User: The target is a LytTR family transcriptional regulator from Emticicia: MEQQALIRLGWHHKIDPDTILLLKADCNYTQIYLNNGSMILSSTTLGILQKKLSQYQFFRPNRSMLINLNYMIDFEKDTSTIRLANDEVIYISRRRTKQAKRRISL

The starting binder is this nanobody: QVQLVESGGGLVQAGGSLRLSCAASGFTFTNYLERWYRQAPGKEREWVAAILSRNDFTYYADSVKGRFTISRDNAKNTVYLQMNSLKPEDTAVYYCNVEPITSRPTGNSYWGQGTQVTVSA

The two are predicted to dock like this:
């Protein structure tokens, strides 16, 4: 199997996508939360990062977040929520609920 | 019945290492999240590390970054927590917790009884 390739996610960051738990939009920046508990700030917008991560198991549940489905432990369809391995509960926007139900399985 | 038994705790000097084990039996599920929690006297219980059985992806609390490693031995149904560079602040009772991951959630996670870790200055 291939070793994980690093991906540039900003001017100063080459990151293994498997270490990314989730990304959050923050004004003109994107916060990248890693599986070691740290956060990296990128000047690249969430939409651009989503495209760079298109070959990986990421899902955009709302305008402000991109989450790594490899860390998903629960998808509750009645409340339109995803729970990640760190117990964070992520709400899926109304626009994205149908896509989530089609795409996400446990 | 599901049983989780922690072991490997003890007294160690600061800078030392311990390896905790969580041996599981009675499982009827193969997709689960295993977590280590710890609780120091007078403090709330806090999550420390997690591993997903389906892909062995791990997640760590910032406070143990670079010092603790969670791993899993599927053949033995055992999850380990390797704790290096221990500090007095790591003194706590350590608990393992297993939560089944299913498309039809049936309820609860399972807890062990805990193992004491004491780190002396």
């Amino acid at each position: 199997m291939e070793q994980q390739a690093l991906i540039r996610l900003g001017w100063h960051h080459k990151i293994d996508p498997d270490t990314i738990l989730l990304l959050k939009a923050d004004c003109n920046y994107t916060q990248i939360y890693l599986n070691n508990g740290s956060m990296i700030l990128s000047s690249t917008t969430l939409g651009i990062l989503q495209k760079k991560l298109s070959q990986y198991q990421f899902f955009r549940p709302n305008r402000s977040m991109l989450i790594n489905l490899n860390y998903m432990i629960d998808f509750e369809k009645d409340t339109s929520t995803i729970r990640l391995a760190n117990d964070e509960v992520i709400y899926i926007s109304r626009r994205r609920t149908k896509q989530a139900k089609r795409r996400i399985s446990l | 019945q599901v049983q989780l038994v922690e072991s490997g705790g003890g007294l160690v000097q600061a800078g030392g290492s311990l390896r905790l084990s969580c041996a599981a039996s009675g499982f009827t599920f193969t997709n689960y999240l295993e977590r280590w929690y710890r609780q120091a006297p007078g403090k709330e219980r806090e999550w420390v590390a997690a591993i997903l059985s389906r892909n062995d992806f791990t997640y760590y609390a910032d406070s143990v970054k670079g010092r603790f490693t969670i791993s899993r031995d599927n053949a033995k149904n055992t999850v380990y927590l390797q704790m290096n560079s221990l500090k007095p602040e790591d003194t706590a009772v350590y608990y393992c917790n297993v939560e089944p991951i299913t498309s039809r959630p049936t309820g609860n996670s399972y807890w062990g009884q805990g193992t004491q870790v004491t780190v002396s200055a």

Where do they meet?

Advisor: All structures and binding changes here are computed predictions, not measurements. Numbering runs sequentially along each chain, without an antibody scheme.

The nanobody's CDR2 loop lies against the target's helical Leu69, Asn70 and Tyr71 and its loop residues Asn35 and Asn86. Nearby framework residues follow target Asn35 through Gly37, while CDR1 and CDR3 meet hydrophobic Ile73 and charged Arg83 and Asp87 on the target.

User: What happens on swapping the binder's asparagine 55 to arginine, in CDR2?

Advisor: The swap is predicted to be very harmful. Asn55 hydrogen-bonds to the backbone of target Asn70, whereas the arginine variant has no reliable placement on the target. A short amide probably fits where a long, charged side chain cannot. The starting design remains the incumbent, the best so far.

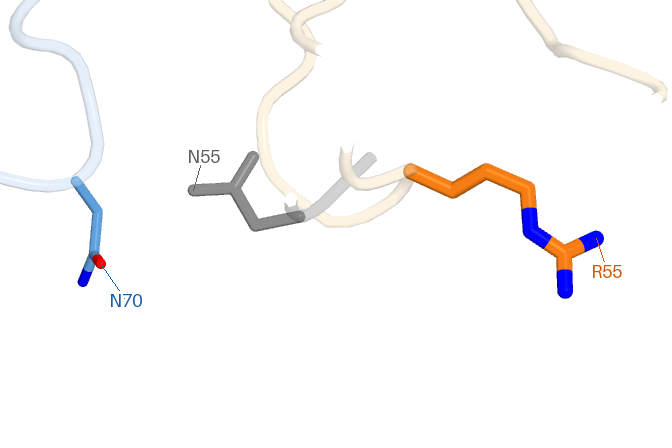
Asparagine 55 to arginine is overlaid on the earlier pose beside target Asn70, with the old side chain gray, the new one orange and the target blue. Each close-up shows one of several predicted models, with close polar atoms joined by dashes; a bond that most other predictions lack is treated as absent in the text.

User: And tyrosine 59 to leucine, also in CDR2?

Advisor: This variant is predicted to bind more tightly and becomes the incumbent. Tyr59 rests against target Leu21, Asn35 and Asn86; leucine keeps those neighbors and adds Tyr71 and Ala85. Binder Leu52 also gains target Ala85, and binder Tyr60 gains target Asn36. The smaller, branched side chain may let the surfaces settle closer.

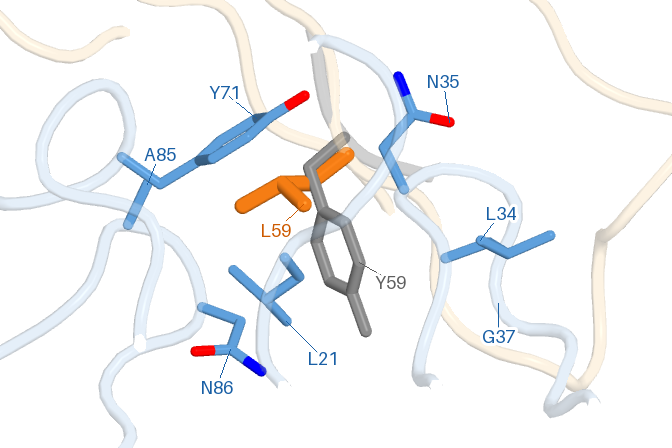
Tyrosine 59 to leucine is shown with target Leu21, Asn35, Tyr71, Ala85 and Asn86.

User: What about glycine 107 to leucine in CDR3?

Advisor: It is predicted to be harmless but no improvement, so it is not kept. Glycine has no lasting target contact, and leucine only grazes target Arg83, while binder Pro105 loses its contact with target Asp74. The added hydrophobic surface seems to find little to cover.

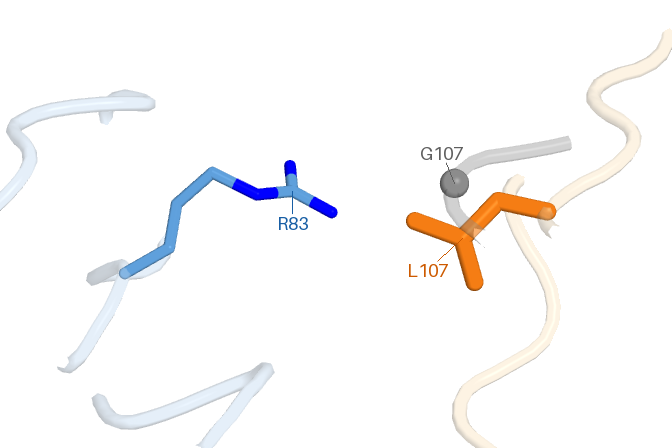
Glycine 107 to leucine appears beside target Arg83.

User: How does leucine 59 to proline fare?

Advisor: Much weaker binding is predicted. The nanobody sits differently, with proline against target Ile73, Ala85 and Asp87; of leucine's partners, only Ala85 remains. Proline restricts the backbone and lacks its amide hydrogen, which may distort this stretch of CDR2.

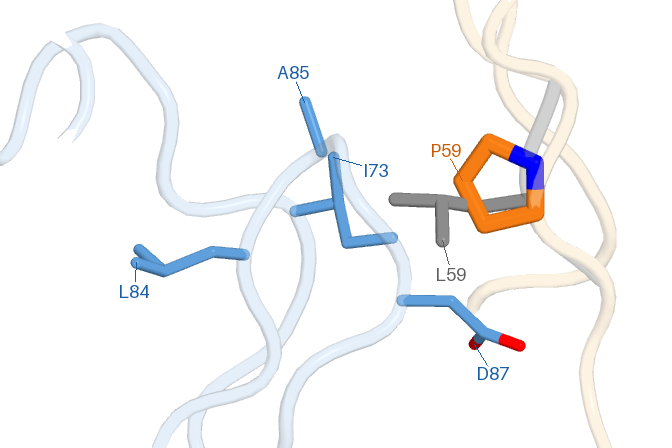
Leucine 59 to proline is shown near target Ile73, Ala85 and Asp87, with the old binder overlaid on the new pose.

User: What does phenylalanine 57 to valine do in CDR2?

Advisor: It is predicted to be harmful. Phe57 lies across target Asp18, Asn70 and Tyr71, and valine keeps Asn70 and Tyr71 but loses Asp18. The broad ring probably spans this helical surface better, and it stays.

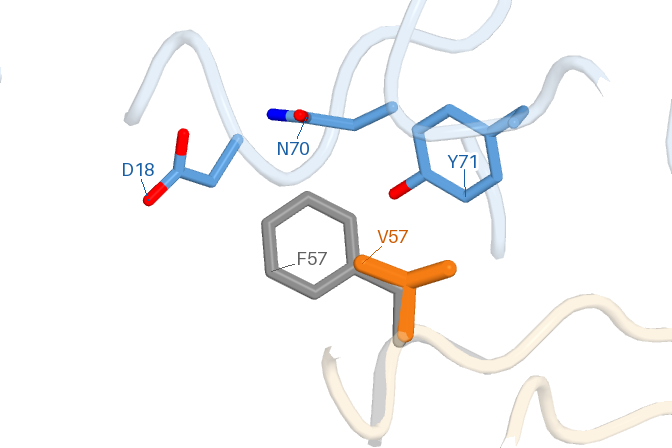
Phenylalanine 57 to valine is drawn with target Asp18, Asn70 and Tyr71.

User: Suppose leucine 59 to glutamate comes with glutamate 99 to glycine in CDR3?

Advisor: Together they are predicted to be very harmful, and no dependable bound arrangement emerges. One swap puts a charge where leucine nestles against target Tyr71 and Ala85; the other removes a salt bridge to target Arg83. Either could be costly, and this trial cannot separate them.

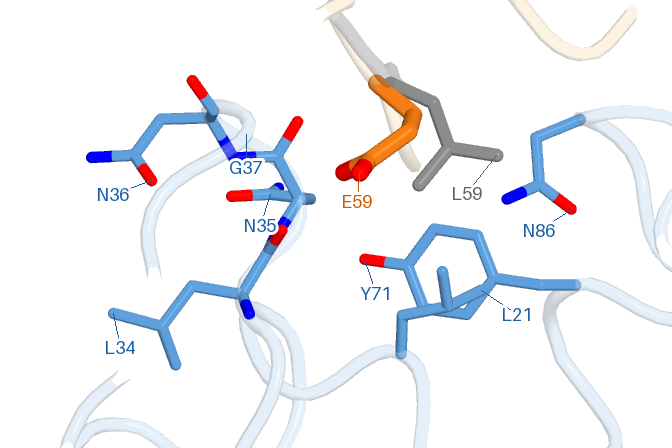
Leucine 59 to glutamate is overlaid on the earlier pose among target Leu21, Asn35, Tyr71 and Asn86.

User: And asparagine 55 to threonine, with isoleucine 101 to serine in CDR3?

Advisor: This pair is predicted to bind far more weakly. In the incumbent, Asn55 bonds to the backbone of target Asn70 and Ile101 leans on target Ile73; the variant's placement is uncertain. Threonine may miss the hydrogen bond, and serine offers little hydrophobic surface, but their shares of the loss are unknown.

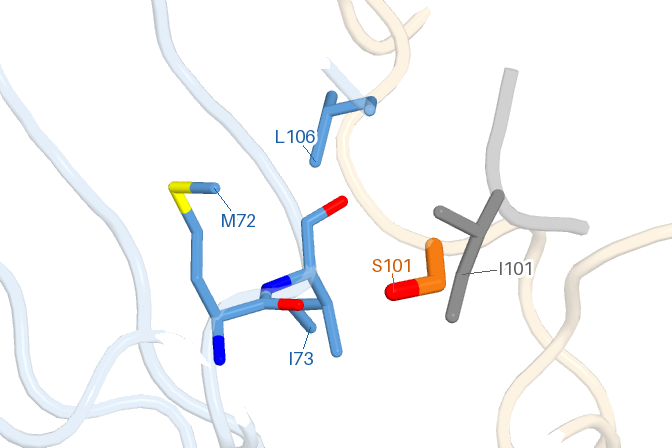
Isoleucine 101 to serine is overlaid on the earlier pose near target Met72, Ile73 and Leu106.

User: What about leucine 59 to phenylalanine?

Advisor: The prediction is much weaker binding. The ring still meets target Leu21, Tyr71 and Ala85 but loses Asn35 and Asn86. Since tyrosine also trails leucine, shape appears to matter here beyond hydrophobicity.

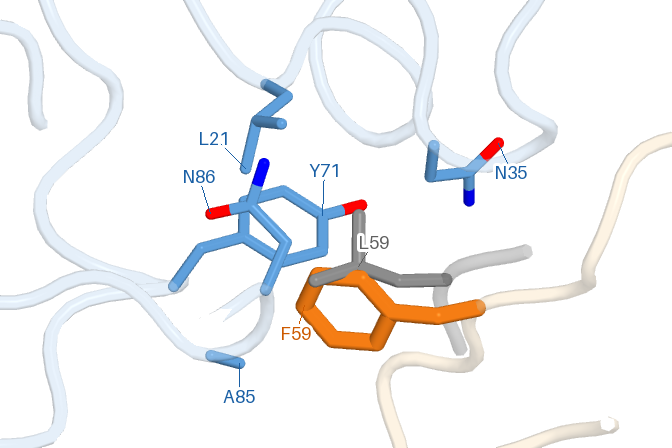
Leucine 59 to phenylalanine appears with target Leu21, Asn35, Tyr71, Ala85 and Asn86.

User: How about asparagine 55 to glycine?

Advisor: That swap is predicted to be very harmful. It removes the side chain that reaches the backbone of target Asn70, and the complex has no trustworthy geometry. With both arginine and glycine faring poorly, asparagine's particular length and hydrogen bonding probably matter.

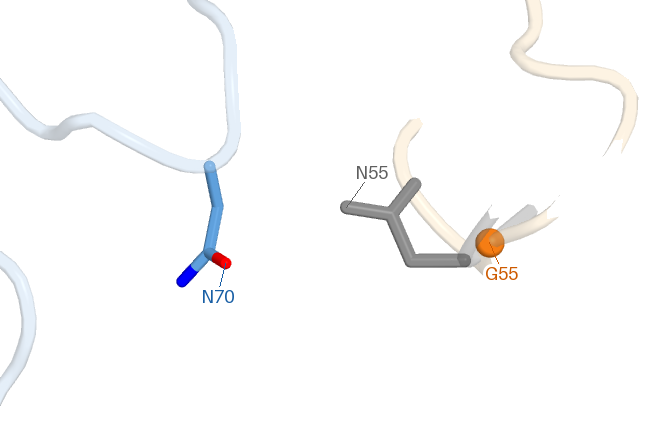
Asparagine 55 to glycine is overlaid on the earlier pose beside target Asn70.

User: What comes of leucine 33 to tyrosine in CDR1?

Advisor: The nanobody is predicted to bind far more weakly. Leu33 covers target Ile73 and Ala85, a nonpolar patch suited to an aliphatic side chain. The tyrosine variant cannot be placed with confidence, perhaps because its larger, polar-tipped ring crowds that patch.

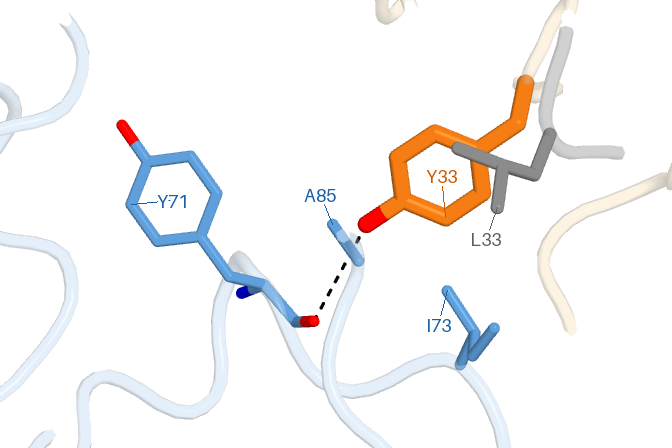
Leucine 33 to tyrosine is shown with target Tyr71, Ile73 and Ala85.

User: And leucine 59 to asparagine together with glutamate 99 to arginine?

Advisor: The combination is predicted to be very harmful. The binder adopts another orientation, with Asn59 touching target Ile73 and hydrogen-bonding to Asp87. Binder Arg99 meets target Asn70 and bonds to the backbone of target Ser105. These contacts apparently cannot replace leucine's packing and glutamate's salt bridge to target Arg83, though neither swap can be blamed alone.

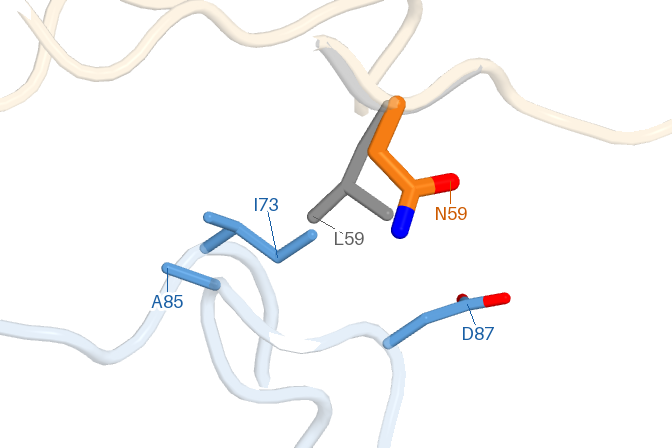
Leucine 59 to asparagine is shown near target Ile73, Ala85 and Asp87, with the old binder overlaid on the new pose.

User: What about leucine 52 to asparagine plus leucine 59 to methionine, both in CDR2?

Advisor: Binding is predicted to be far weaker, with no well-defined docking. Both leucines contact target Tyr71 and Ala85. A polar amide and a longer, more flexible chain may disrupt that shared hydrophobic cluster, but their separate effects are unresolved.

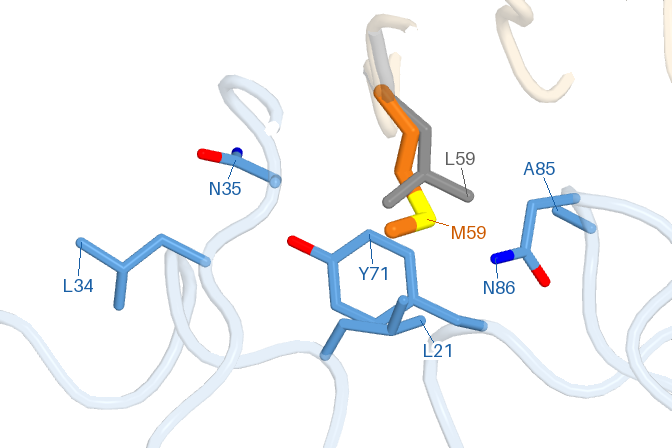
Leucine 59 to methionine is overlaid on the earlier pose among target Leu21, Asn35, Tyr71, Ala85 and Asn86.

User: How does arginine 54 to tyrosine in CDR2 turn out?

Advisor: It is predicted to be very harmful. Arg54 hydrogen-bonds to the target backbone at Leu69, Asn70 and Met72, while tyrosine merely brushes Asn70 and Met72. Arginine's guanidinium can donate to several carbonyls at once, which tyrosine's hydroxyl is unlikely to match.

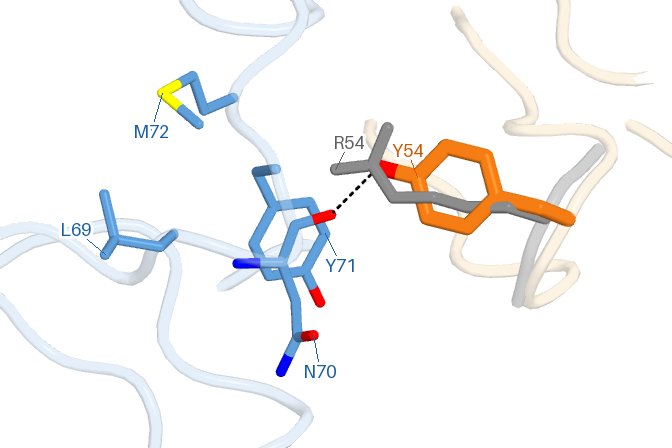
Arginine 54 to tyrosine is drawn with target Leu69, Asn70, Tyr71 and Met72.

User: What about arginine 35 to threonine in CDR1, with threonine 58 to aspartate in CDR2?

Advisor: The pair is predicted to be helpful, and both join Leu59 in the incumbent. Binder Arg35 forms a salt bridge with target Asp87 but sits near the target's positive Arg83; threonine has no persistent target contact. Binder Asp58 keeps threonine's backbone hydrogen bond to target Asn35 and adds further hydrogen bonding to it. Binder Glu99 also no longer sits close to the negative Asp87. Less repulsion and better hydrogen bonding may both contribute, but neither swap is tested alone.

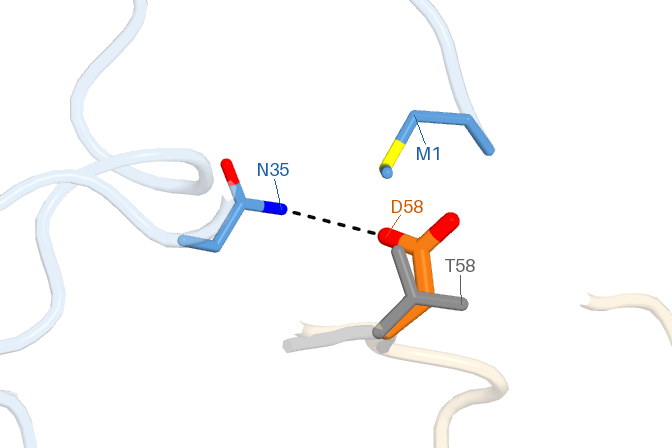
Threonine 58 to aspartate appears with target Met1 and Asn35.

User: And alanine 50 to asparagine in CDR2?

Advisor: This variant is predicted to bind much more weakly. Either residue only skims target Ala85, but the binder shifts. Its Leu33 loses target Ala85, its Arg54 loses the bond to target Met72, and its Phe57 leaves target Asp18. New CDR2 contacts with target Asn35, Asn70 and Tyr71 do not compensate. There may be room only for a small residue.

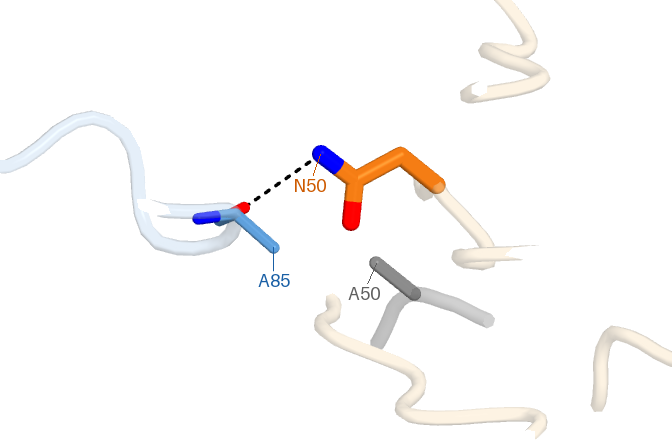
Alanine 50 to asparagine is shown beside target Ala85.

User: What does proline 105 to alanine do in CDR3?

Advisor: Predicted binding is essentially unchanged, so the incumbent stands. Both residues make only glancing contact with target Asp74, suggesting a peripheral position. Binder Tyr37 gains a hydrogen bond to target Asp87, without evident benefit.

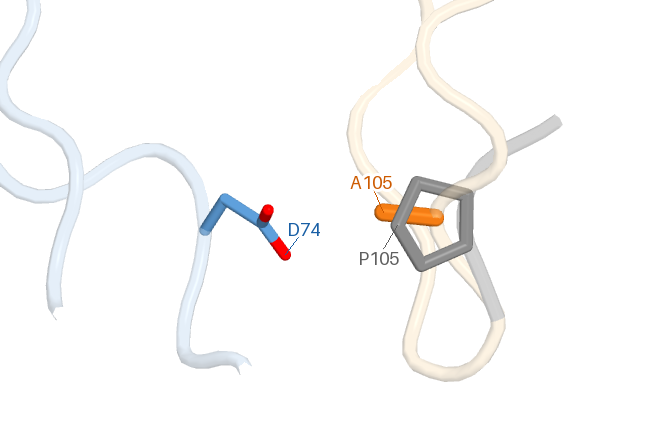
Proline 105 to alanine is drawn beside target Asp74.

User: How does leucine 59 to phenylalanine fare in the current incumbent?

Advisor: Again it is predicted to be very harmful. Phenylalanine retains target Asn35, Tyr71, Ala85 and Asn86, but the binder moves, and its Arg54 loses the backbone bonds to target Leu69, Asn70 and Met72. Arg54 instead forms a salt bridge with target Asp18, while binder Trp47 and Phe57 gain target Asp87 and Asn35, respectively. Bulk at one position seems to dislodge an anchor elsewhere.

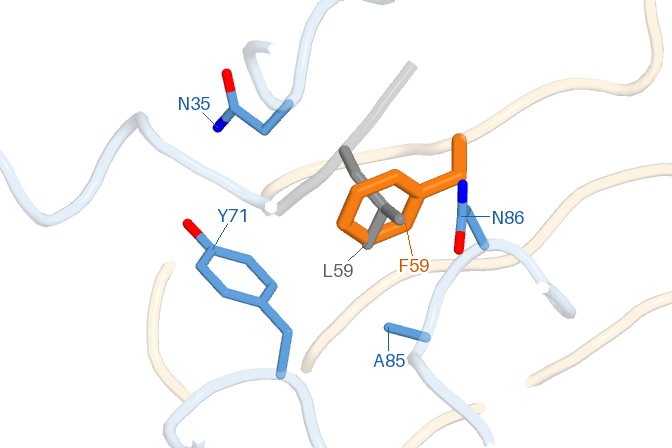
Leucine 59 to phenylalanine is shown with target Asn35, Tyr71, Ala85 and Asn86.

User: And isoleucine 101 to leucine?

Advisor: The swap is predicted to be harmless, with no clear gain, and is not carried forward. Either side chain rests on target Ile73, which binder Leu52 now also reaches. This contact apparently tolerates either branching pattern.

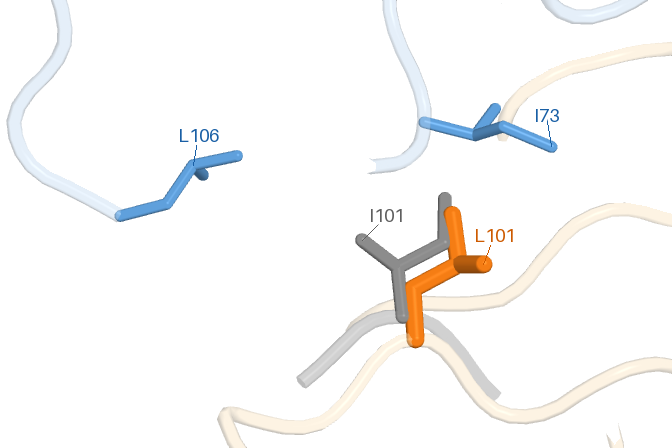
Isoleucine 101 to leucine appears with target Ile73 and Leu106.

User: Which design is best overall?

Advisor: The incumbent carrying tyrosine 59 to leucine, arginine 35 to threonine and threonine 58 to aspartate is predicted to bind far more tightly than the start. Its sequence is: QVQLVESGGGLVQAGGSLRLSCAASGFTFTNYLETWYRQAPGKEREWVAAILSRNDFDLYADSVKGRFTISRDNAKNTVYLQMNSLKPEDTAVYYCNVEPITSRPTGNSYWGQGTQVTVSA

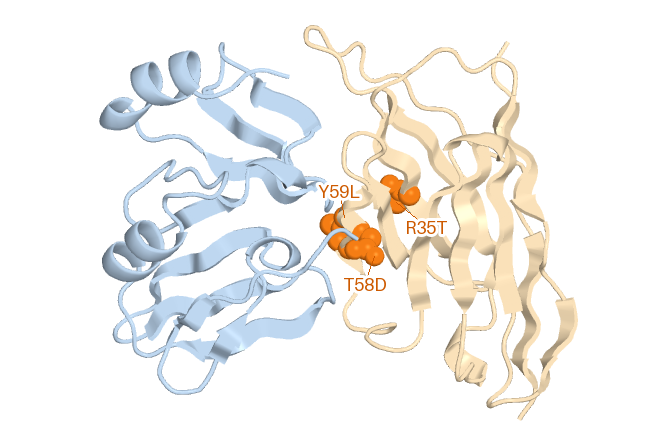
The whole final complex shows the target in pale blue and the binder in pale orange, with side chains that differ from the start as orange spheres.

User: What does this target want from a binder?

Advisor: The predictions favor an interface centered on CDR2. Binder Arg54 and Asn55 supply hydrogen bonds to the target backbone around Asn70, beside a broad aromatic ring at binder position 57. Leucines at binder positions 33, 52 and 59 cover the target's Tyr71, Ile73 and Ala85 patch, with either isoleucine or leucine at 101.

Around that core, the favored design has Asp58 and the Tyr60 backbone bonding to target Asn35, Glu99 pairing with target Arg83, and a small neutral residue at binder position 35. The evidence for binder positions 35, 58 and 99 comes only from paired swaps.

On the binder, the predictions argue against aromatic rings or proline at 59, tyrosine at 33 or 54, a smaller side chain at 57, a larger polar one at 50, and replacing Asn55. The swaps tried at peripheral positions 105 and 107 offer no predicted gain.